Client: A lysine sits beside a stretch of leucines and isoleucines on my target, a TPR repeat family protein from Rickettsieae. I have a 94-residue minibinder for that site.

The target is: MLTDKYFNKENSFFQLRKYQEAIKKFNLAIKCNPYSAEAYINKGIALDKLGQHQEAIENYDIAIKYKPDSVEAYINKGISLKQLGQYQDAIKNYDIAIKYKPDSAEAYNNKGASLNDLGQYEEAIENYDIAIKYKPDSAKLILIKEIL

The starting binder is: SNSDDELSDEDQEDLFESLSPMVDHIIAGDLKGLVAVARSALAKKRSKAIKKKFRKALALYKRFMKARGLDNYSDETKALIAEYEALLAEPDDD

Backbone model:
């Protein structure tokens, strides 16, 4: 949260090894079942935690190929795109997630964050208000981060 | 100036305790509550870095009010904004 940048540094080496080991396990799962959307999503998440956002996107795209209605894959792809500064492309993916799950507080929150980064502040707030409607505490952490 | 914008560990902890109620008041449109949080936190420590966070909080409050069509502020609300800005205008701690 507020302290994540400074106080989680010592845990970063343990978490880094954890994510590298997770990728090895998901690679094995993919060898056993190359069509598992879940394995590609999980590998993508681990790659994002390592800061490898473009490679994460490649795995989310494979997951979407095998599960075209995967709300999780679209949201995570959007998050990775946002990390790369590709805010309009991130929003496109959140809109697809919302199409498949119209009550996804997570998708609305992430869309609001990308709209805020584009300077579209009123539209960002509209999306945060929708997220708050579905999950009252969901926007709080994002709004705390905006103040930080 | 580019004096110390870094938050110490103690400052991060104190500000963290204010962030949750700050955001609650922003979402609720409760400017009086937001002023109270700012007064309490700035009484503990008045630094450039902490003031920057409270400027962001007021800006976020105004964005919420504008998006909701509530930005035709009453005289009472204008006075509360002025009070908030006056808290931020007081000199930094040494």
């Amino acid at each position: 949260m507020l302290t994540d940048k400074y106080f989680n540094k010592e845990n970063s080496f343990f978490q880094l090894r954890k994510y590298q080991e997770a990728i090895k396990k998901f690679n094995l799962a993919i060898k056993c079942n190359p069509y598992s959307a879940e394995a590609y999503i999980n590998k993508g998440i681990a790659l994002d935690k390592l800061g490898q956002h473009q490679e994460a996107i490649e795995n989310y795209d494979i997951a979407i190929k095998y599960k075209p209605d995967s709300v999780e894959a679209y949201i995570n792809k959007g998050i990775s795109l946002k990390q790369l500064g590709q805010y309009q492309d991130a929003i496109k993916n959140y809109d697809i997630a919302i199409k498949y799950k119209p009550d996804s507080a997570e998708a609305y929150n992430n869309k609001g964050a990308s709209l805020n980064d584009l300077g579209q502040y009123e539209e960002a707030i509209e999306n945060y208000d929708i997220a708050i409607k579905y999950k009252p505490d969901s926007a709080k952490l994002i709004l705390i981060k905006e103040i930080l | 100036s580019n004096s110390d914008d870094e938050l110490s560990d103690e400052d991060q902890e104190d500000l963290f305790e204010s962030l949750s109620p700050m955001v609650d008041h922003i979402i609720a449109g409760d400017l009086k509550g937001l002023v109270a949080v700012a007064r309490s936190a700035l009484a503990k420590k008045r630094s450039k870095a902490i003031k920057k966070k409270f400027r962001k909080a007021l800006a976020l409050y105004k964005r919420f009010m504008k998006a909701r069509g509530l930005d035709n502020y009453s005289d009472e609300t204008k006075a509360l904004i002025a009070e908030y800005e006056a808290l931020l205008a007081e000199p930094d701690d040494d």

Consultant: That lysine is target K140, which meets S20 and D24 on the binder's helix 1. Binder helices 1 and 3 cover the hydrophobic target residues L143, I144, I147 and L148, and helix 3 continues toward the target's I125 and D129. Every structure and binding outcome here is a computer prediction, with nothing measured.

Client: How would you categorise the first candidate, R63→K/A67→G?

Consultant: Strongly affinity-reducing, by prediction. Binder R63 originally rests against target Y121, and A67 against target I125, but the candidate has no reliable placement. Glycine may remove useful packing and loosen helix 3, though neither mutation is tested alone.

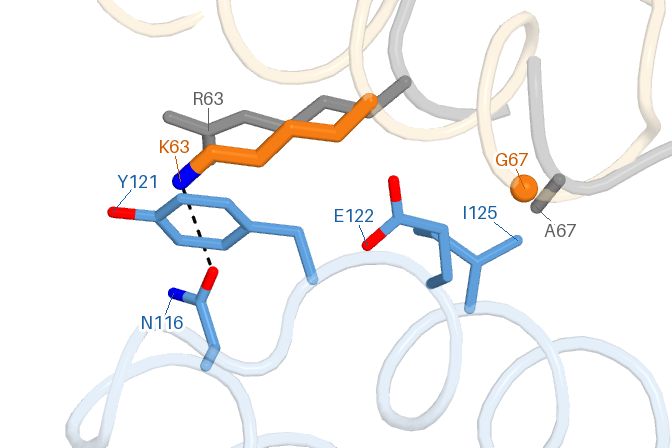
R63→K/A67→G near target Y121, E122 and I125, with old side chains gray, new ones orange and target residues blue. Here and below, any dashes link polar atoms that lie close in one sampled model; some don't hold up in repeat predictions, and the text doesn't count them.

Client: What does E6→N/A67→I do to affinity?

Consultant: It is predicted to reduce it sharply. Binder E6 lies in a loop with no stable target contact, so suspicion falls on position 67, where a branched isoleucine may crowd target I125. No convincing bound arrangement emerges to check that against.

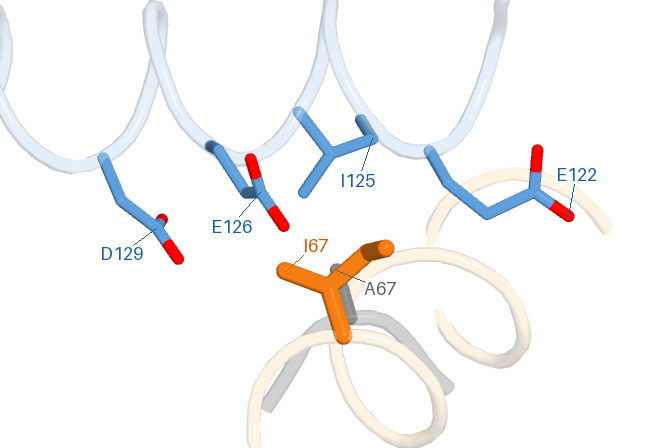
A67→I beside target E122, I125, E126 and D129.

Client: Does F64→V help or hurt?

Consultant: It hurts predicted binding. On binder helix 3, F64 spans target I125 and L143, while valine reaches only I125. New contacts elsewhere, including a salt bridge from binder R63 to target E146, apparently cannot make up for the missing ring.

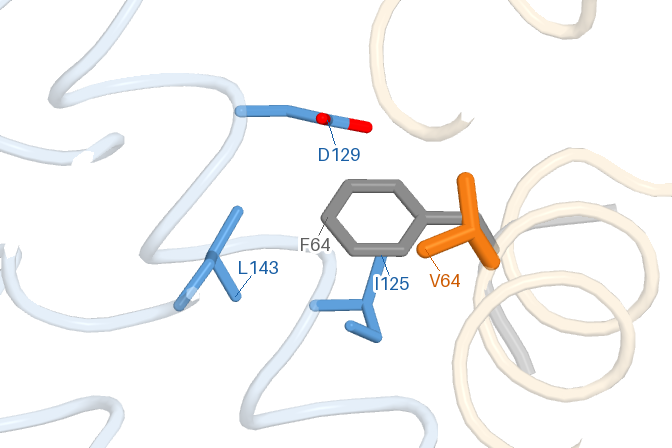
F64→V with target I125, D129 and L143.

Client: Does L15→W strengthen the binder's hold?

Consultant: No, modelled binding gets much weaker. L15 on binder helix 1 only grazes target L148, and with tryptophan the binder's placement becomes uncertain. The large ring may not fit at this edge.

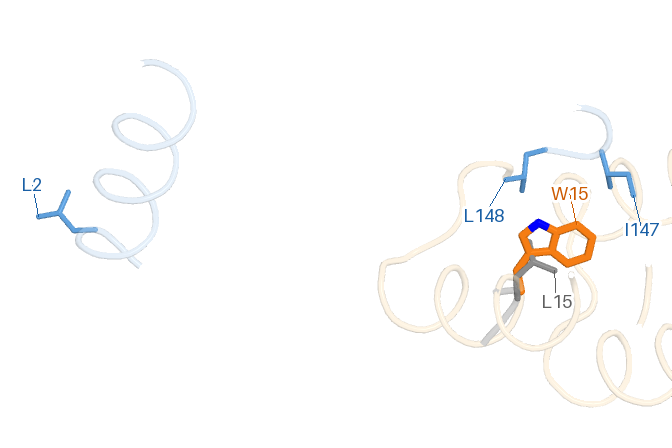
L15→W near target L2, I147 and L148.

Client: Would you keep Q12→E/R63→L or drop it?

Consultant: Keep it; predicted binding improves, and it replaces the starting binder as the best design so far. Binder position 12 has no lasting target contact either way. Leucine 63 still lies against target Y121, plausibly suiting that ring without bringing a charge. Elsewhere, binder L15 and F16 gain packing, while M22 loses target I147 and K56 loses a hydrogen bond. Neither mutation can take sole credit.

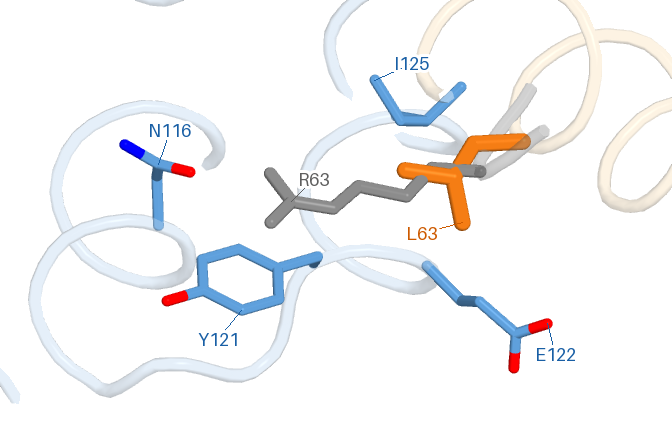
R63→L among target N116, Y121, E122 and I125.

Client: Gain, loss or no change from F64→E on top of that?

Consultant: A large computed loss. Binder F64 lies against target I125, D129 and L143, whereas the glutamate version has no dependable docking. It probably suffers both from losing hydrophobic surface and from placing a negative charge beside D129.

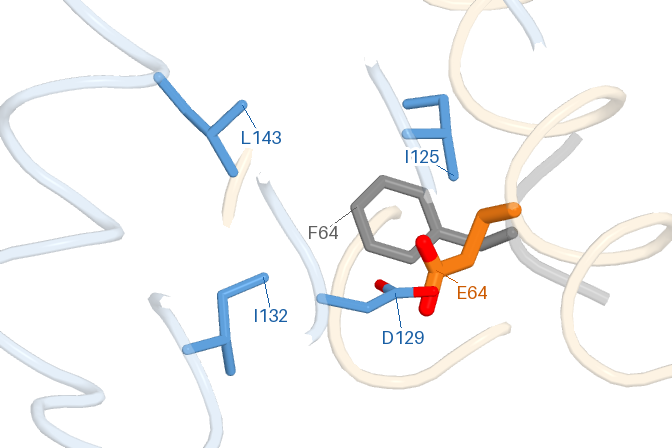
F64→E facing target I125, D129, I132 and L143.

Client: Which category does L63→M fall into?

Consultant: Affinity-neutral in the prediction, so leucine stays. Methionine extends from target Y121 to E122 and I125, but binder L15, F16 and D24 give up packing. Wider reach at one position need not improve the whole interface.

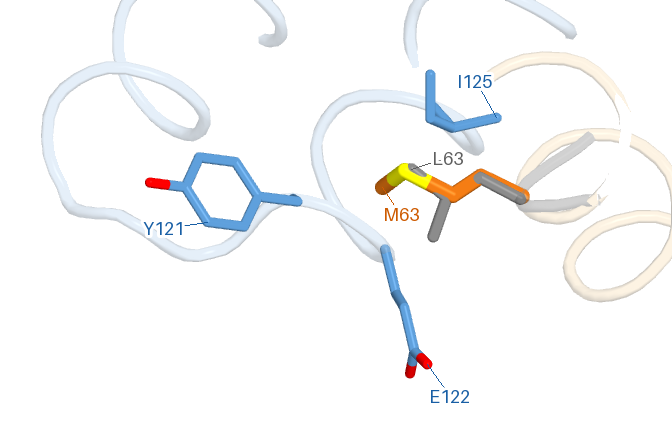
L63→M against target Y121, E122 and I125.

Client: What happens to affinity with L19→M/L63→Y?

Consultant: It is expected to fall steeply. Binder L19 nestles among target I144, I147 and L148, and L63 meets target Y121. With both replaced, no trustworthy complex forms. Flexible methionine might fill the patch poorly, or tyrosine might be too bulky, but the effects cannot be separated.

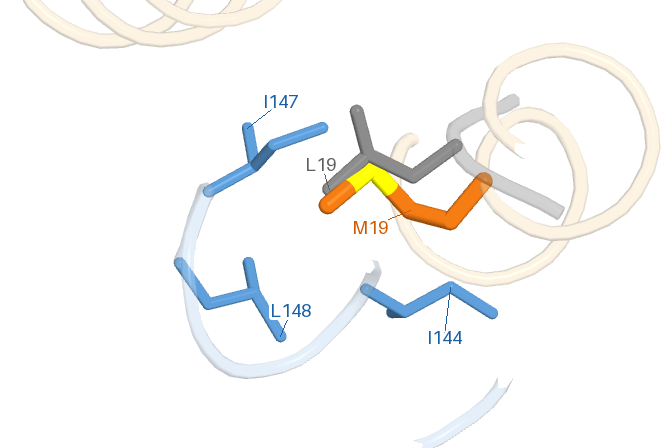
L19→M near target I144, I147 and L148, with the candidate laid onto the earlier design's pose.

Client: Is R68→P a help or a hindrance?

Consultant: A severe hindrance to predicted binding. Binder R68 forms a salt bridge with target D129, and the proline candidate finds no clear seat. Proline removes the charge and a backbone hydrogen-bond donor, so it may damage helix 3 as well as the pairing.

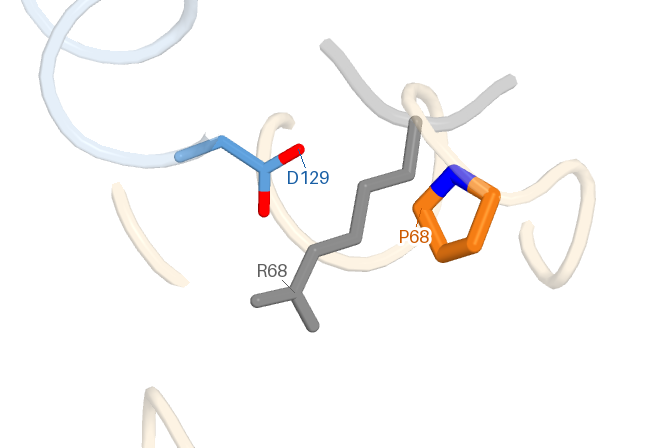
R68→P opposite target D129.

Client: Does I27→A/K56→E tighten the grip?

Consultant: No, computed binding is far weaker. Binder I27 touches target I132 and L143, but alanine only brushes I132. Binder K56 leans on target I147, which glutamate hardly reaches. Binder L19 and K53 also lose I147, and L60 loses L143, suggesting that the pair loosens the whole hydrophobic patch.

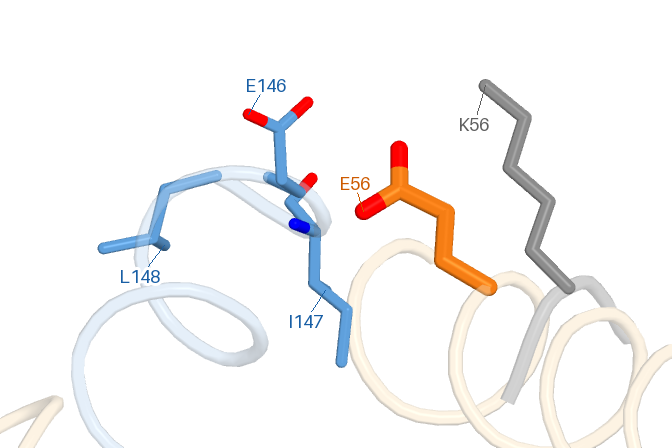
K56→E beside target E146, I147 and L148.

Client: Is P21→K/R55→K one to keep or drop?

Consultant: Keep it; modelled binding improves, making this the best design so far. Neither binder position holds a target contact before or after, and binder L15 and L19 lose some packing, so the contacts don't explain the result. Removing a proline may steady helix 1, but that mutation is not isolated.

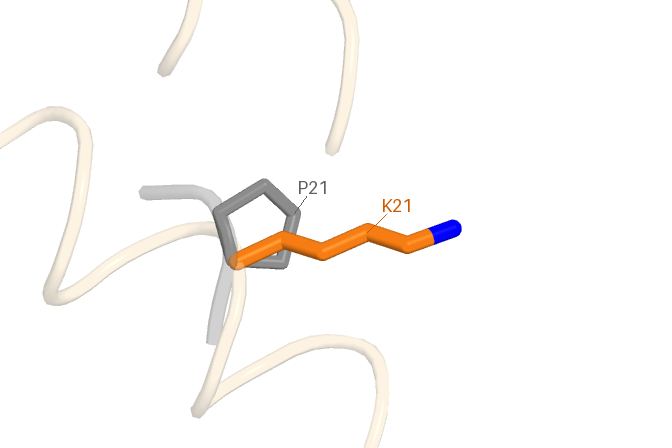
P21→K, with no target residue close enough to be drawn.

Client: Any gain or loss from P91→D?

Consultant: Essentially no predicted change, so it is not carried forward. Neither proline nor aspartate engages the target from this binder loop.

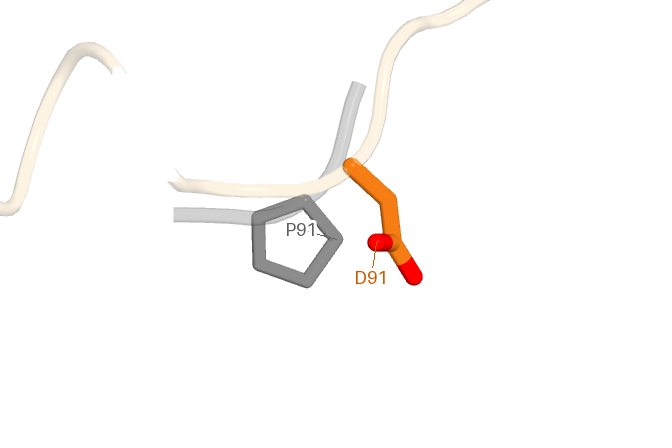
P91→D, with no target residue within drawing range.

Client: How would you classify T77→D?

Consultant: Affinity-neutral, as modelled, and threonine stays. This position on binder helix 4 makes no persistent target contact with either side chain.

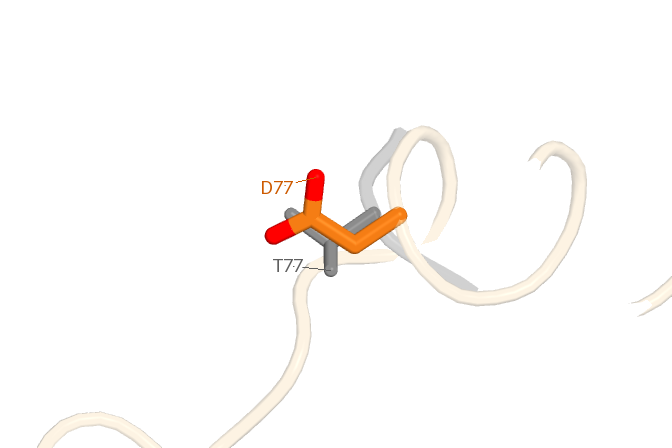
T77→D, with no target residue near enough to show.

Client: How does D9→Y/A67→Y affect affinity?

Consultant: It reduces predicted affinity greatly. Binder position 9 stays off the interface. Tyrosine 67 spreads from target I125 onto E126 and D129, while binder L60 loses target L143, perhaps because the ring displaces helix 3. Glycine, isoleucine and tyrosine at 67 all accompany large losses, which suggests a preference for small, helix-friendly alanine, although each comes with a second mutation.

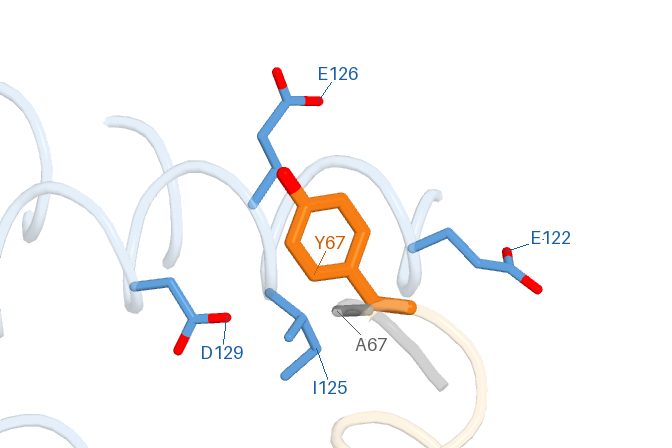
A67→Y alongside target E122, I125, E126 and D129.

Client: Does K56→R/A57→L help or hurt?

Consultant: Neither, by prediction, so both are left out. Arginine keeps the lysine's contact with target I147 and adds hydrogen bonds to the backbone of E146 and I147. Leucine presses on I147, which alanine only skims. However, binder L60 loses I147 and other helix 3 contacts shift, so the changes may cancel.

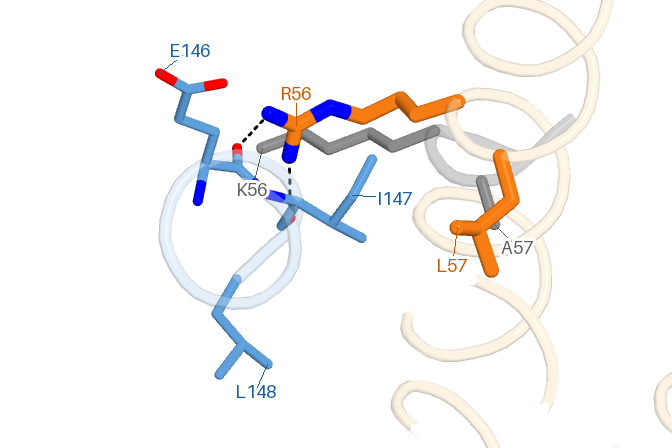
K56→R/A57→L near target E146, I147 and L148.

Client: Does L60→M make the binder hold on more strongly?

Consultant: Yes, it strengthens predicted binding and is kept. Methionine touches target L143 and I147, just as leucine does. The differences lie nearby: binder L63 gains target E122 and I125, and binder F64 gains target I132, while binder A67 loses I125. The more flexible side chain may let helix 3 settle more favorably.

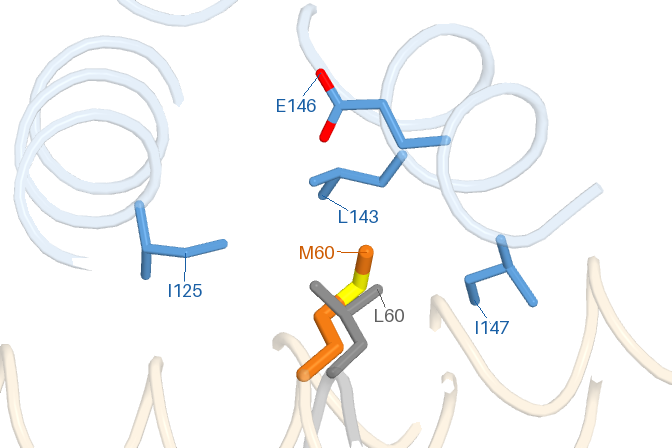
L60→M among target I125, L143, E146 and I147.

Client: Which design comes out best overall?

Consultant: The one carrying Q12→E/P21→K/R55→K/L60→M/R63→L. Its predicted binding is far better than the starting binder's, and its interface is modelled with confidence.

Its sequence is: SNSDDELSDEDEEDLFESLSKMVDHIIAGDLKGLVAVARSALAKKRSKAIKKKFKKALAMYKLFMKARGLDNYSDETKALIAEYEALLAEPDDD

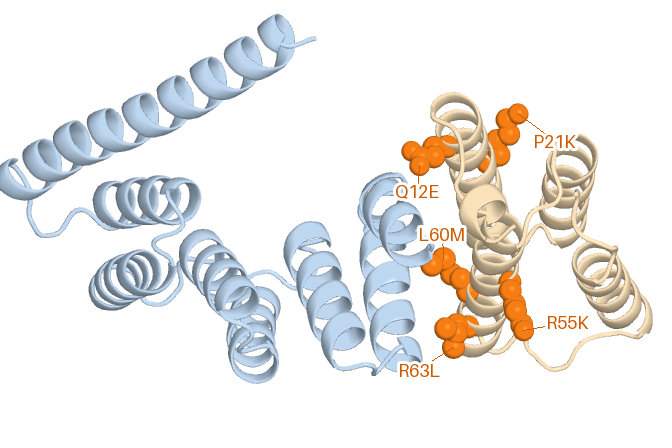
The final complex, with the target pale blue, the binder pale orange and side chains that differ from the start as orange spheres.

Client: So what does this target want from a binder?

Consultant: The predictions favor two helices presenting a hydrophobic face, with charged partners around it. On binder helix 1, F16, L19, V23 and I27 cover target I132 and the nonpolar side chains from L141 to L148. On helix 3, they favor methionine at 60 over target L143 and I147, leucine or methionine at 63 against target Y121, phenylalanine at 64 bridging target I125 and L143, and probably alanine at 67.

Around that face, binder S20 and D24 pair with target K140, binder K66 with target E122, and binder R68 with target D129, while binder K53 and K56 lie against target I147. Several of these are never mutated, so their value is inferred from the structure alone.

The predictions disfavor a small or acidic residue at binder position 64, tryptophan at 15 and proline at 68. Paired mutations also warn against glycine or bulk at 67, and against L19→M/L63→Y and I27→A/K56→E. Extra contacts at one position are a poor guide when they cost packing elsewhere.